# Designing a minibinder against a LysR substrate-binding domain

The target is a LysR substrate-binding domain-containing protein from Enterobacterales, possibly just one domain of the full protein.

Target sequence: MTFPEVDIHIKEPFRGDVEAMVKNGEVDLGIALSHPVESEKIQFRQLGKVVMVHVVSAAHPLEQRIPVSFADLHSWRHITFGSQETRIATTEYLGSPMLWRVESYSAMLEAALAGLGWASLPREFVDRELRAGTLIELRQQEYPHTDWIVGIDLLWSKQAPAGKAQRWLRDRLVKHKIFEQDRAGNRTTL

The site centres on the target's N-terminal strand and the strands beside it, flanked by nearby loops and a helix towards the C-terminus. The binder is a 64-residue miniprotein.

Starting binder: MKIEVELDGFSFDKVIKVEEKSDGVDEALSEIDSDFFIDFIRAILKGASEEELKENKDYPYLEL

Modelled complex:
């Protein structure tokens, strides 16, 4: 059964800024990790949350420094996700002077496994490696009891008139909170 | 409805374009089982493979 009245195209913005693409009308909806939204022309709603972790190879020197301080982290390369800016909320507060900005979670994982630095990744993405002990989670001295939780937001333009199908999809994505994690039995988010 | 997917696992970020191609959108949308549709979209956004999606015959909206 097909409904030729509506087509939906879903893709990753290889090097694109999700907020900018929504703002300029290139796409209708965006999904991104929460960060300070710069434009008042963009509406957003939370779809769920993800737990982020900092990890290293079991062979990385930081493994012997756990619980790590900010100073410890600043002494080693930080592998972080992002093609562009310091406004990426997931790592800004750490302030590492040695950064590799990587645009692929898989490449970040491989770099961390190779011992090239410490990486910040969704916990579910590295769960297998954490259980196997090939990656080690870096517990932080300054935040010994706090999970690093980041929201996942849906974004759309306040200015562009939304068609019926766009509104229908948007409302369902929000209503069902499609990225909401099970608090106890989280399986996979990526 | 046709759902075209271009996800390579390069980032968590996703963008969605919705095209209304003809009249009858309200009628088409009213025929969709929202629960099945949302489960299908969730699987796509969480990185389900094309093979996993094609093997699930419960997604009548799929046209890859």
């Amino acid at each position: 059964m097909t409904f030729p009245e509506v087509d939906i195209h879903i893709k990753e913005p290889f090097r694109g800024d999700v907020e900018a693409m929504v703002k300029n009308g290139e796409v209708d909806l965006g999904i991104a990790l929460s960060h300070p939204v710069e434009s008042e022309k963009i509406q957003f709603r939370q779809l769920g949350k993800v737990v982020m972790v900092h990890v290293v190879s079991a062979a990385h020197p930081l493994e012997q420094r756990i619980p790590v301080s900010f100073a410890d982290l600043h002494s080693w390369r930080h592998i972080t996700f992002g093609s562009q800016e310091t406004r990426i909320a997931t790592t800004e507060y750490l302030g590492s002077p040695m950064l590799w900005r990587v645009e692929s979670y898989s490449a970040m994982l491989e770099a961390a496994l190779a011992g090239l630095g410490w990486a910040s990744l969704p916990r579910e993405f590295v769960d297998r490696e954490l259980r196997a002990g090939t990656l080690i989670e870096l517990r932080q001295q300054e935040y010994p009891h706090t999970d690093w939780i980041v929201g996942i937001d849906l974004l759309w333009s306040k200015q562009a008139p939304a068609g019926k199908a766009q509104r229908w999809l948007r409302d369902r994505l929000v209503k069902h909170k499609i990225f909401e994690q099970d608090r106890a039995g989280n399986r996979t988010t990526l | 409805m046709k759902i075209e997917v271009e996800l390579d696992g390069f980032s968590f970020d996703k963008v969605i374009k919705v095209e209304e191609k003809s009249d009858g959108v309200d009628e088409a949308l009213s025929e969709i089982d929202s629960d099945f549709f949302i489960d299908f979209i969730r699987a796509i956004l969480k990185g389900a493979s094309e093979e996993e999606l094609k093997e699930n015959k419960d997604y009548p909206y799929l046209e890859l």

In the starting model, the binder's two strands pair with the target backbone along Asp7 to Glu12 and Asp28 to Ile31, while its first two helices lie against the target around Trp168 and Arg172. Every structure and binding effect here is a computed estimate, not a measurement. Each mutant is built on the current lead and compared with it.

## p.Glu4Lys

Binder Glu4, in the first strand, pairs with the backbone of target Ile8 and Ile10 and hydrogen-bonds to His9. The predicted effect of p.Glu4Lys on binding is positive, and this mutant becomes the lead.

Lysine keeps the pairing and rests against His9, whose hydrogen bond passes to binder Glu6. Removing one of two neighbouring carboxylates may ease repulsion, though the contacts offer no clear explanation.

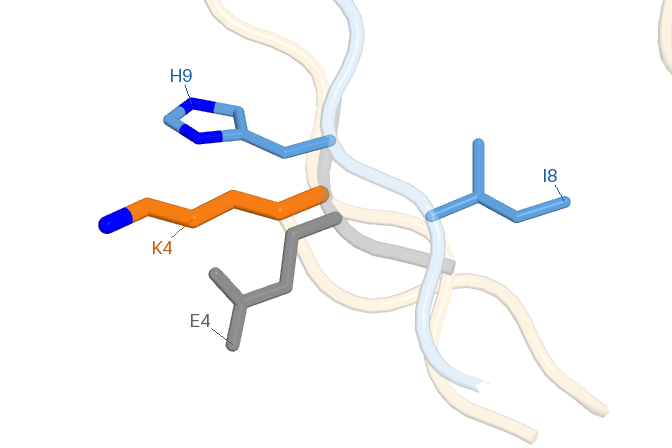
Binder p.Glu4Lys beside target Ile8 and His9, with the old side chain gray, the new one orange and target residues blue. Throughout, dashed lines are the polar contacts of just the one model drawn; only those that persist from model to model count as bonds in the text.

## p.Asp13Arg and p.Ile16Thr

Binder Asp13 sits in a loop against target Pro13 and Val18. Binder Ile16, in the second strand, touches target Ile10, Leu29 and Leu169. Introducing p.Asp13Arg and p.Ile16Thr sharply lowers predicted affinity, so neither is kept.

Arginine reaches target Phe81 and Tyr105 and forms a salt bridge with Glu85, but the pose shifts. Threonine retains the backbone pairing and loses the hydrophobic contacts. Either added bulk or lost packing could be responsible.

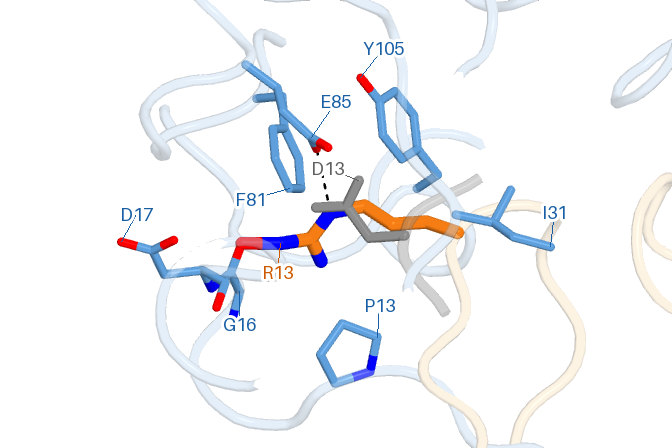
Binder p.Asp13Arg with target Pro13, Gly16, Phe81, Glu85 and Tyr105.

## p.Asp13Glu

This substitution lengthens binder Asp13, which lies against target Pro13 and Val18, while preserving its charge. With p.Asp13Glu in place, modelled binding is much weaker, and the lead stands.

The pose shifts again, and glutamate only grazes target Met21. Since a single methylene is enough to do this, the position probably has little room for a longer side chain.

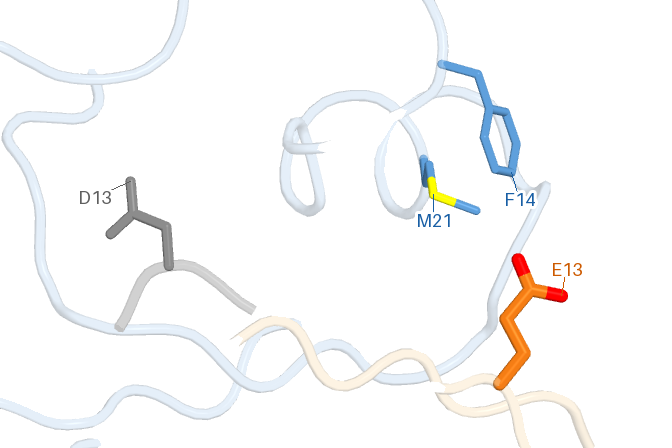
Binder p.Asp13Glu near target Phe14 and Met21, with the lead superposed on the mutant model.

## p.Phe10Met and p.Asp26Asn

Binder Phe10, in the loop between the strands, makes a backbone hydrogen bond with target Tyr105. Binder Asp26, in the first helix, forms a salt bridge with target Lys164. Together, p.Phe10Met and p.Asp26Asn make no real difference to predicted complex formation and are not retained.

Methionine keeps the backbone bond and lies against target Ser104, while asparagine scarcely reaches Lys164. Unless the effects cancel, neither the ring nor the salt bridge seems essential.

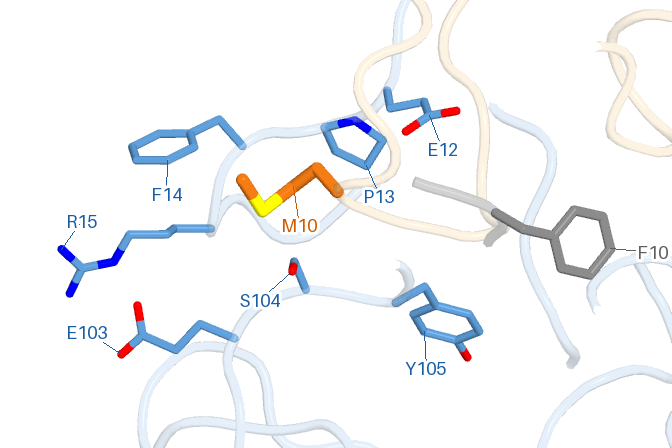
Binder p.Phe10Met near target Glu12, Ser104 and Tyr105, with the lead superposed on the mutant model.

## p.Glu19Arg and p.Ser34Glu

Binder Glu19 pairs with the backbone of target Asp7, bringing like charges close together. Binder Ser34, in the second helix, only brushes target Trp168 and Arg172. The variant with p.Glu19Arg and p.Ser34Glu is a stronger predicted binder and takes over as lead.

Arg19 removes the charge conflict and touches target Phe3. Glu34 forms salt bridges with target Arg172 and Lys175 and a hydrogen bond with His176. Both improve charge complementarity, so the credit cannot be assigned to either alone.

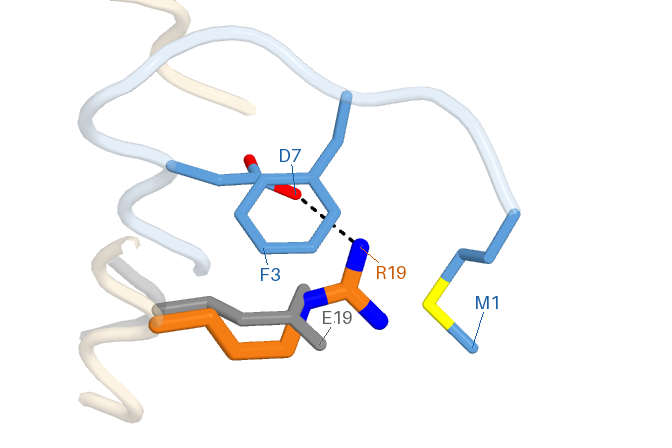
Binder p.Glu19Arg with target Met1, Phe3 and Asp7.

## p.Arg42Ile

Binder Arg42, in the second helix, lies against target Ile178 and hydrogen-bonds to its backbone. With p.Arg42Ile, the binder is expected to grip less well, and arginine stays.

Isoleucine contacts target His176 and Ile178 but has no side-chain donor. The extra packing apparently does not compensate for losing a long, polar residue.

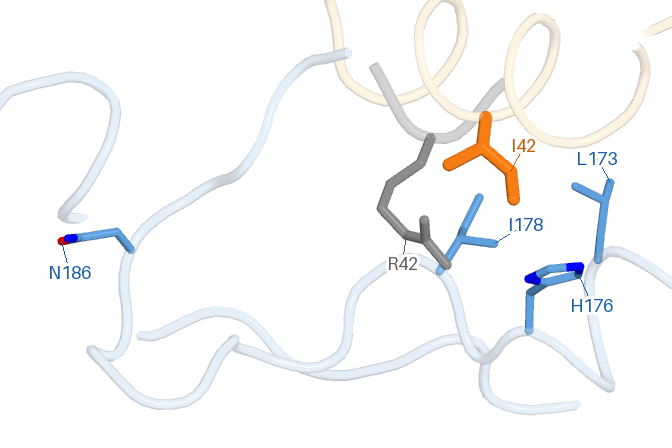
Binder p.Arg42Ile with target Leu173, His176, Ile178 and Asn186.

## p.Ala28Phe and p.Asp58Tyr

Binder Ala28, in the first helix, makes only glancing contact with target Glu5 and Val6. Binder Asp58 is in a loop with no consistent target contact. The computed effect of p.Ala28Phe with p.Asp58Tyr is positive, and both are carried forward.

The phenyl ring settles among target Phe3, Glu5, Val6, Ala165 and Trp168, while Tyr58 remains unengaged. Filling this largely hydrophobic space is the likelier explanation, although neither substitution is tested alone.

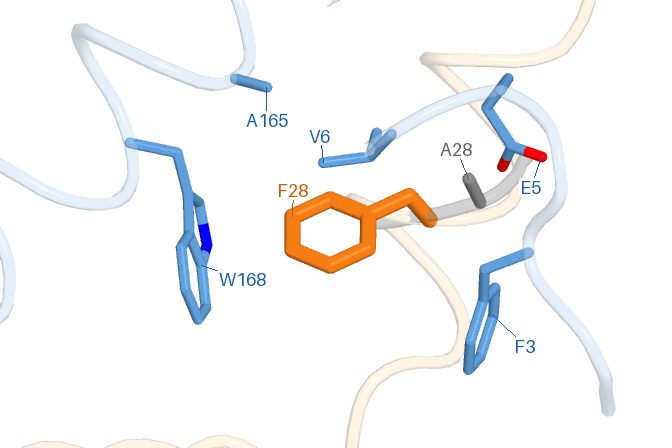
Binder p.Ala28Phe with target Phe3, Glu5, Val6, Ala165 and Trp168.

## p.Asp13Asn and p.Glu34Asp

Binder Asp13 now touches target Pro13, Val18 and Ala32, and binder Glu34 engages target Trp168, Arg172, Lys175 and His176. Introducing p.Asp13Asn and p.Glu34Asp leaves predicted affinity about level, so the lead is unchanged.

Asparagine preserves the packing and adds a hydrogen bond to the backbone of target Gly16. Set beside the glutamate result, this suggests that size matters more than charge here. Asp34 loses Lys175 and His176 but keeps the Arg172 salt bridge, which may suffice.

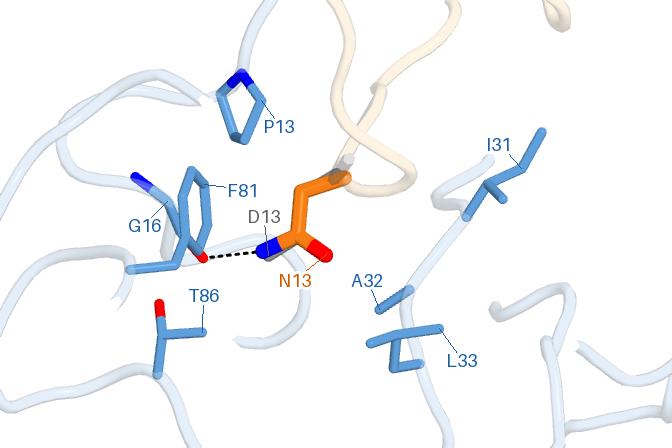
Binder p.Asp13Asn with target Pro13, Gly16, Ile31 and Ala32.

## p.Phe10Glu

Binder Phe10 rests against target Ser104, with backbone hydrogen bonds to Glu12 and Tyr105. With p.Phe10Glu in place, modelled binding is stronger, giving a new lead.

Glutamate keeps those bonds and adds others to target Ser104 and Ser106, including the Ser106 backbone. Hydroxyls and backbone amides are good partners for a carboxylate, which probably exploits this polar patch as phenylalanine and methionine cannot.

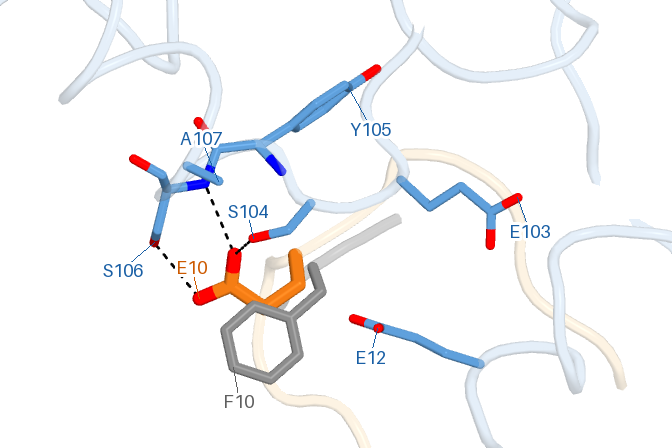
Binder p.Phe10Glu with target Glu12, Ser104, Tyr105 and Ser106.

## p.Glu10Phe and p.Arg42Glu

Binder Glu10 hydrogen-bonds to target Ser104 and Ser106, and binder Arg42 to the backbone of target Ile178. The combination of p.Glu10Phe and p.Arg42Glu brings a loss in predicted binding and is dropped.

Phenylalanine gives up the serine bonds and the backbone bond to Tyr105. Glu42 still touches Ile178 but cannot donate to its carbonyl. Both changes may contribute, consistent with the single substitutions at these positions.

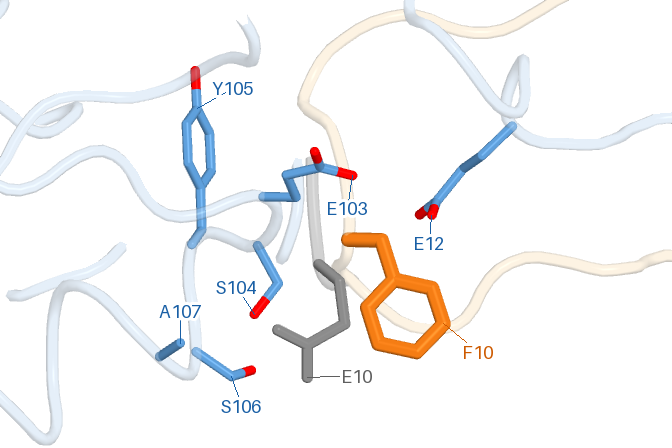
Binder p.Glu10Phe with target Glu12, Ser104, Tyr105 and Ser106.

## p.Phe40Leu

Binder Phe40, in the second helix, has no persistent contact with the target. The p.Phe40Leu variant is essentially indistinguishable from the current lead in predicted binding and is not kept.

Leucine makes no lasting contact either, as suits a position outside the interface. The bond from binder Arg42 to target Ile178 disappears without evident cost, so that bond alone may not explain the preference for arginine.

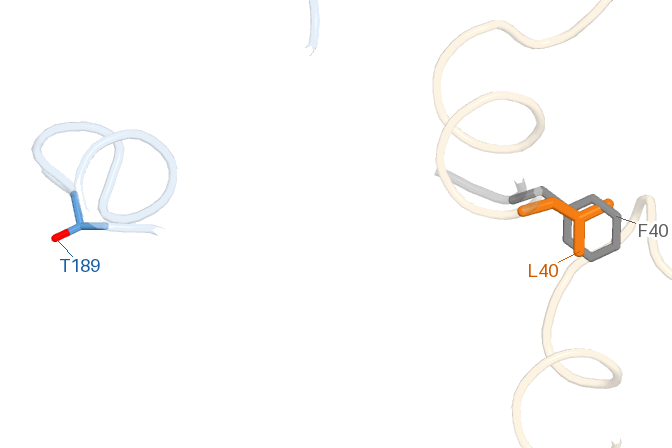
Binder p.Phe40Leu with target Thr189.

## p.Lys4Glu and p.Glu55Lys

Binder Lys4 lies against target His9 and pairs with the backbone of Ile8 and Ile10. Binder Glu55, in the third helix, just grazes target Leu190. With p.Lys4Glu and p.Glu55Lys, the modelled grip is about the same, and the lead stands.

Glu4 keeps the same contacts, and Lys55 has no stable partner. The earlier advantage of lysine at position 4 may depend on context, or Lys55 may offset its removal; the contacts do not settle this.

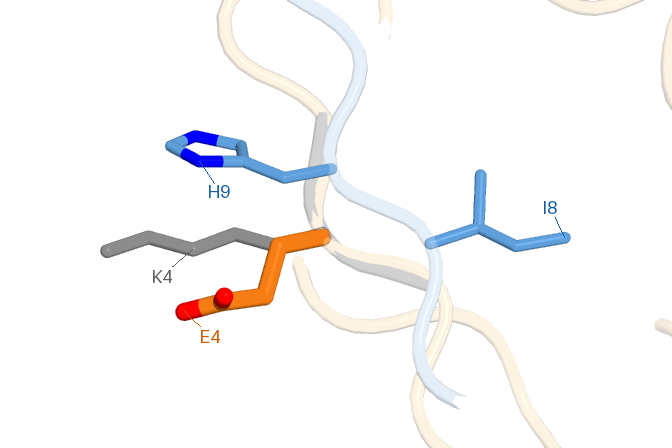
Binder p.Lys4Glu with target Ile8 and His9.

## p.Glu6Arg and p.Glu20Arg

Binder Glu6 hydrogen-bonds to target His9 and lies along Lys11. Binder Glu20 hydrogen-bonds to the backbone of target Lys164, Ala165 and Gln166, at the start of a helix. The predicted effect of p.Glu6Arg with p.Glu20Arg is negative, and both glutamates stay.

Arg6 retains only backbone pairing, and Arg20 leaves the helix, merely brushing target Glu5. A helix N-terminus offers free amides that suit a carboxylate, so losing that cap is a plausible cause, as is placing arginine beside Lys11.

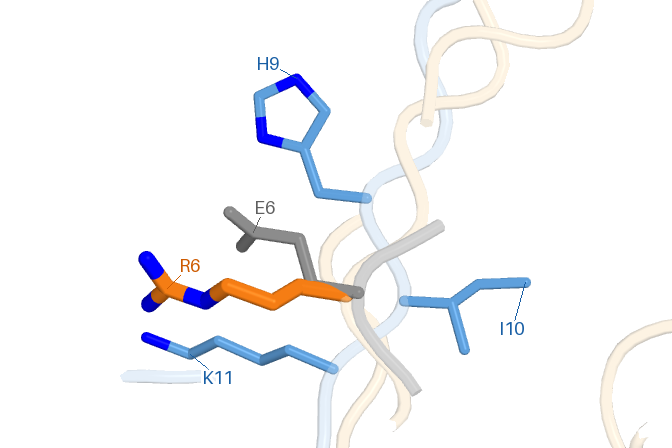
Binder p.Glu6Arg with target His9, Ile10 and Lys11.

## p.Ile3Tyr and p.Ile16Gln

Binder Ile3, in the first strand, lightly touches target Ile8, while binder Ile16 sits against target Ile10 and Leu29. Introducing p.Ile3Tyr and p.Ile16Gln greatly lowers computed affinity, and neither is retained.

Tyrosine finds no consistent contact, and binder Met1 loses its hold on target Thr2 and Phe3. Glutamine keeps the isoleucine's contacts but puts a polar amide among hydrophobic side chains. That burial could be costly, though Tyr3 may share the blame.

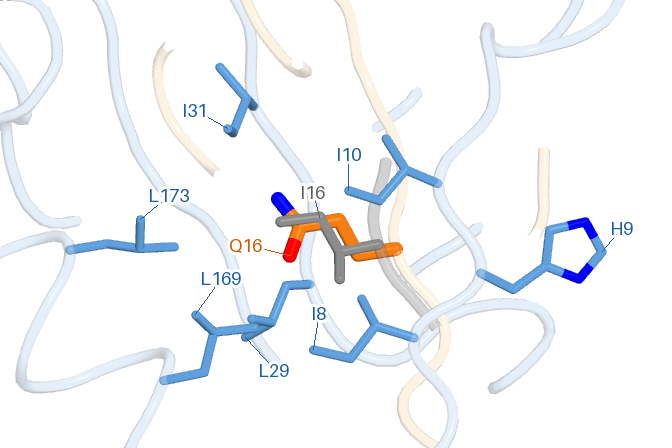
Binder p.Ile16Gln with target Ile8, Ile10, Leu29, Ile31 and Leu169.

## p.Ile16Arg

Here binder Ile16, which touches target Ile10 and Leu29 and pairs with the backbone of Asp28 and Leu29, changes alone. With p.Ile16Arg in place, predicted binding is far weaker, and isoleucine stays.

The model cannot place this mutant reliably, so its contacts are unknown. A long, charged side chain presumably fits poorly in this hydrophobic spot, in keeping with the threonine and glutamine mutants.

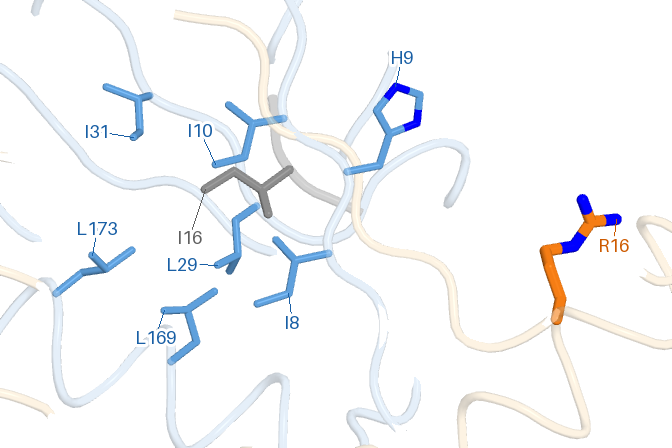
Binder p.Ile16Arg superposed on the lead's pose, with target Ile10, Leu29, Ile31 and Leu169.

## p.Tyr61Met

Binder Tyr61, in the C-terminal loop, touches target Thr2 and Phe3 and hydrogen-bonds to the backbone of target Met1. The p.Tyr61Met substitution makes no appreciable difference to modelled complex formation and is not adopted.

Methionine keeps only the Phe3 contact, suggesting that the hydrogen bond to the target's terminus contributes little.

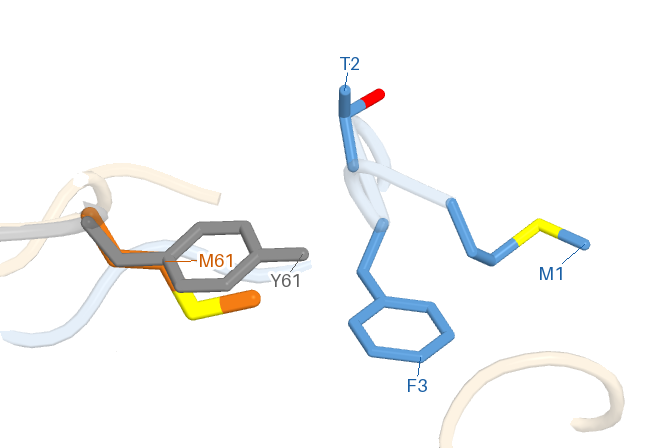
Binder p.Tyr61Met with target Met1, Thr2 and Phe3.

## p.Asp39Arg and p.Glu55Arg

Binder Asp39, in the second helix, touches target Thr188, and binder Glu55 skims target Leu190. The variant with p.Asp39Arg and p.Glu55Arg is on a par with the current lead in predicted binding and does not replace it.

Arg39 contacts target Thr189 instead, and Arg55 still only skims Leu190. Tolerance of both charge reversals suggests that this edge of the interface is undemanding.

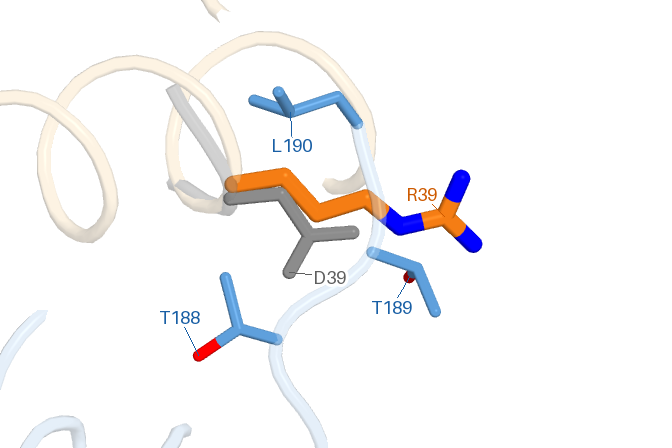
Binder p.Asp39Arg with target Thr188, Thr189 and Leu190.

## What this target wants from a binder

The best design overall carries p.Glu4Lys, p.Phe10Glu, p.Glu19Arg, p.Ala28Phe, p.Ser34Glu and p.Asp58Tyr. It is predicted to bind far better than the starting binder, with a confidently modelled interface.

Final binder: MKIKVELDGESFDKVIKVREKSDGVDEFLSEIDEDFFIDFIRAILKGASEEELKENKYYPYLEL

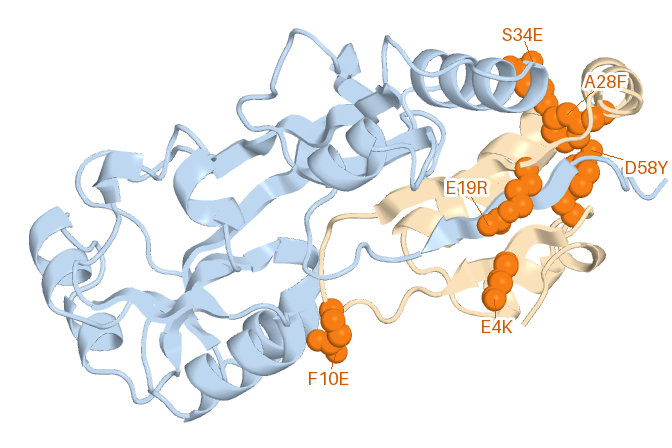
The final complex, with the target pale blue, the binder pale orange and side chains that differ from the start as orange spheres.

On a framework of backbone strand pairing, the predictions favor a hydrophobic residue at binder position 16, against target Ile10 and Leu29, and a short aspartate or asparagine at 13. They also favor glutamate at 10 for target Ser104 and Ser106, and arginine at 42 beside target Ile178.

Evidence from paired substitutions points to an aromatic ring at binder position 28, between target Phe3 and Trp168, an acid at 34 facing target Arg172, and arginine in place of glutamate at 19 near target Asp7. It also supports keeping binder Glu6 by target His9 and binder Glu20 at the start of the target helix. Binder positions 39, 40, 55 and 61 tolerate the changes tried, and the preference at 4 is uncertain.

Above all, the predictions favor avoiding longer side chains at binder position 13 and polar or charged ones at 16, since every large predicted loss involves one of these.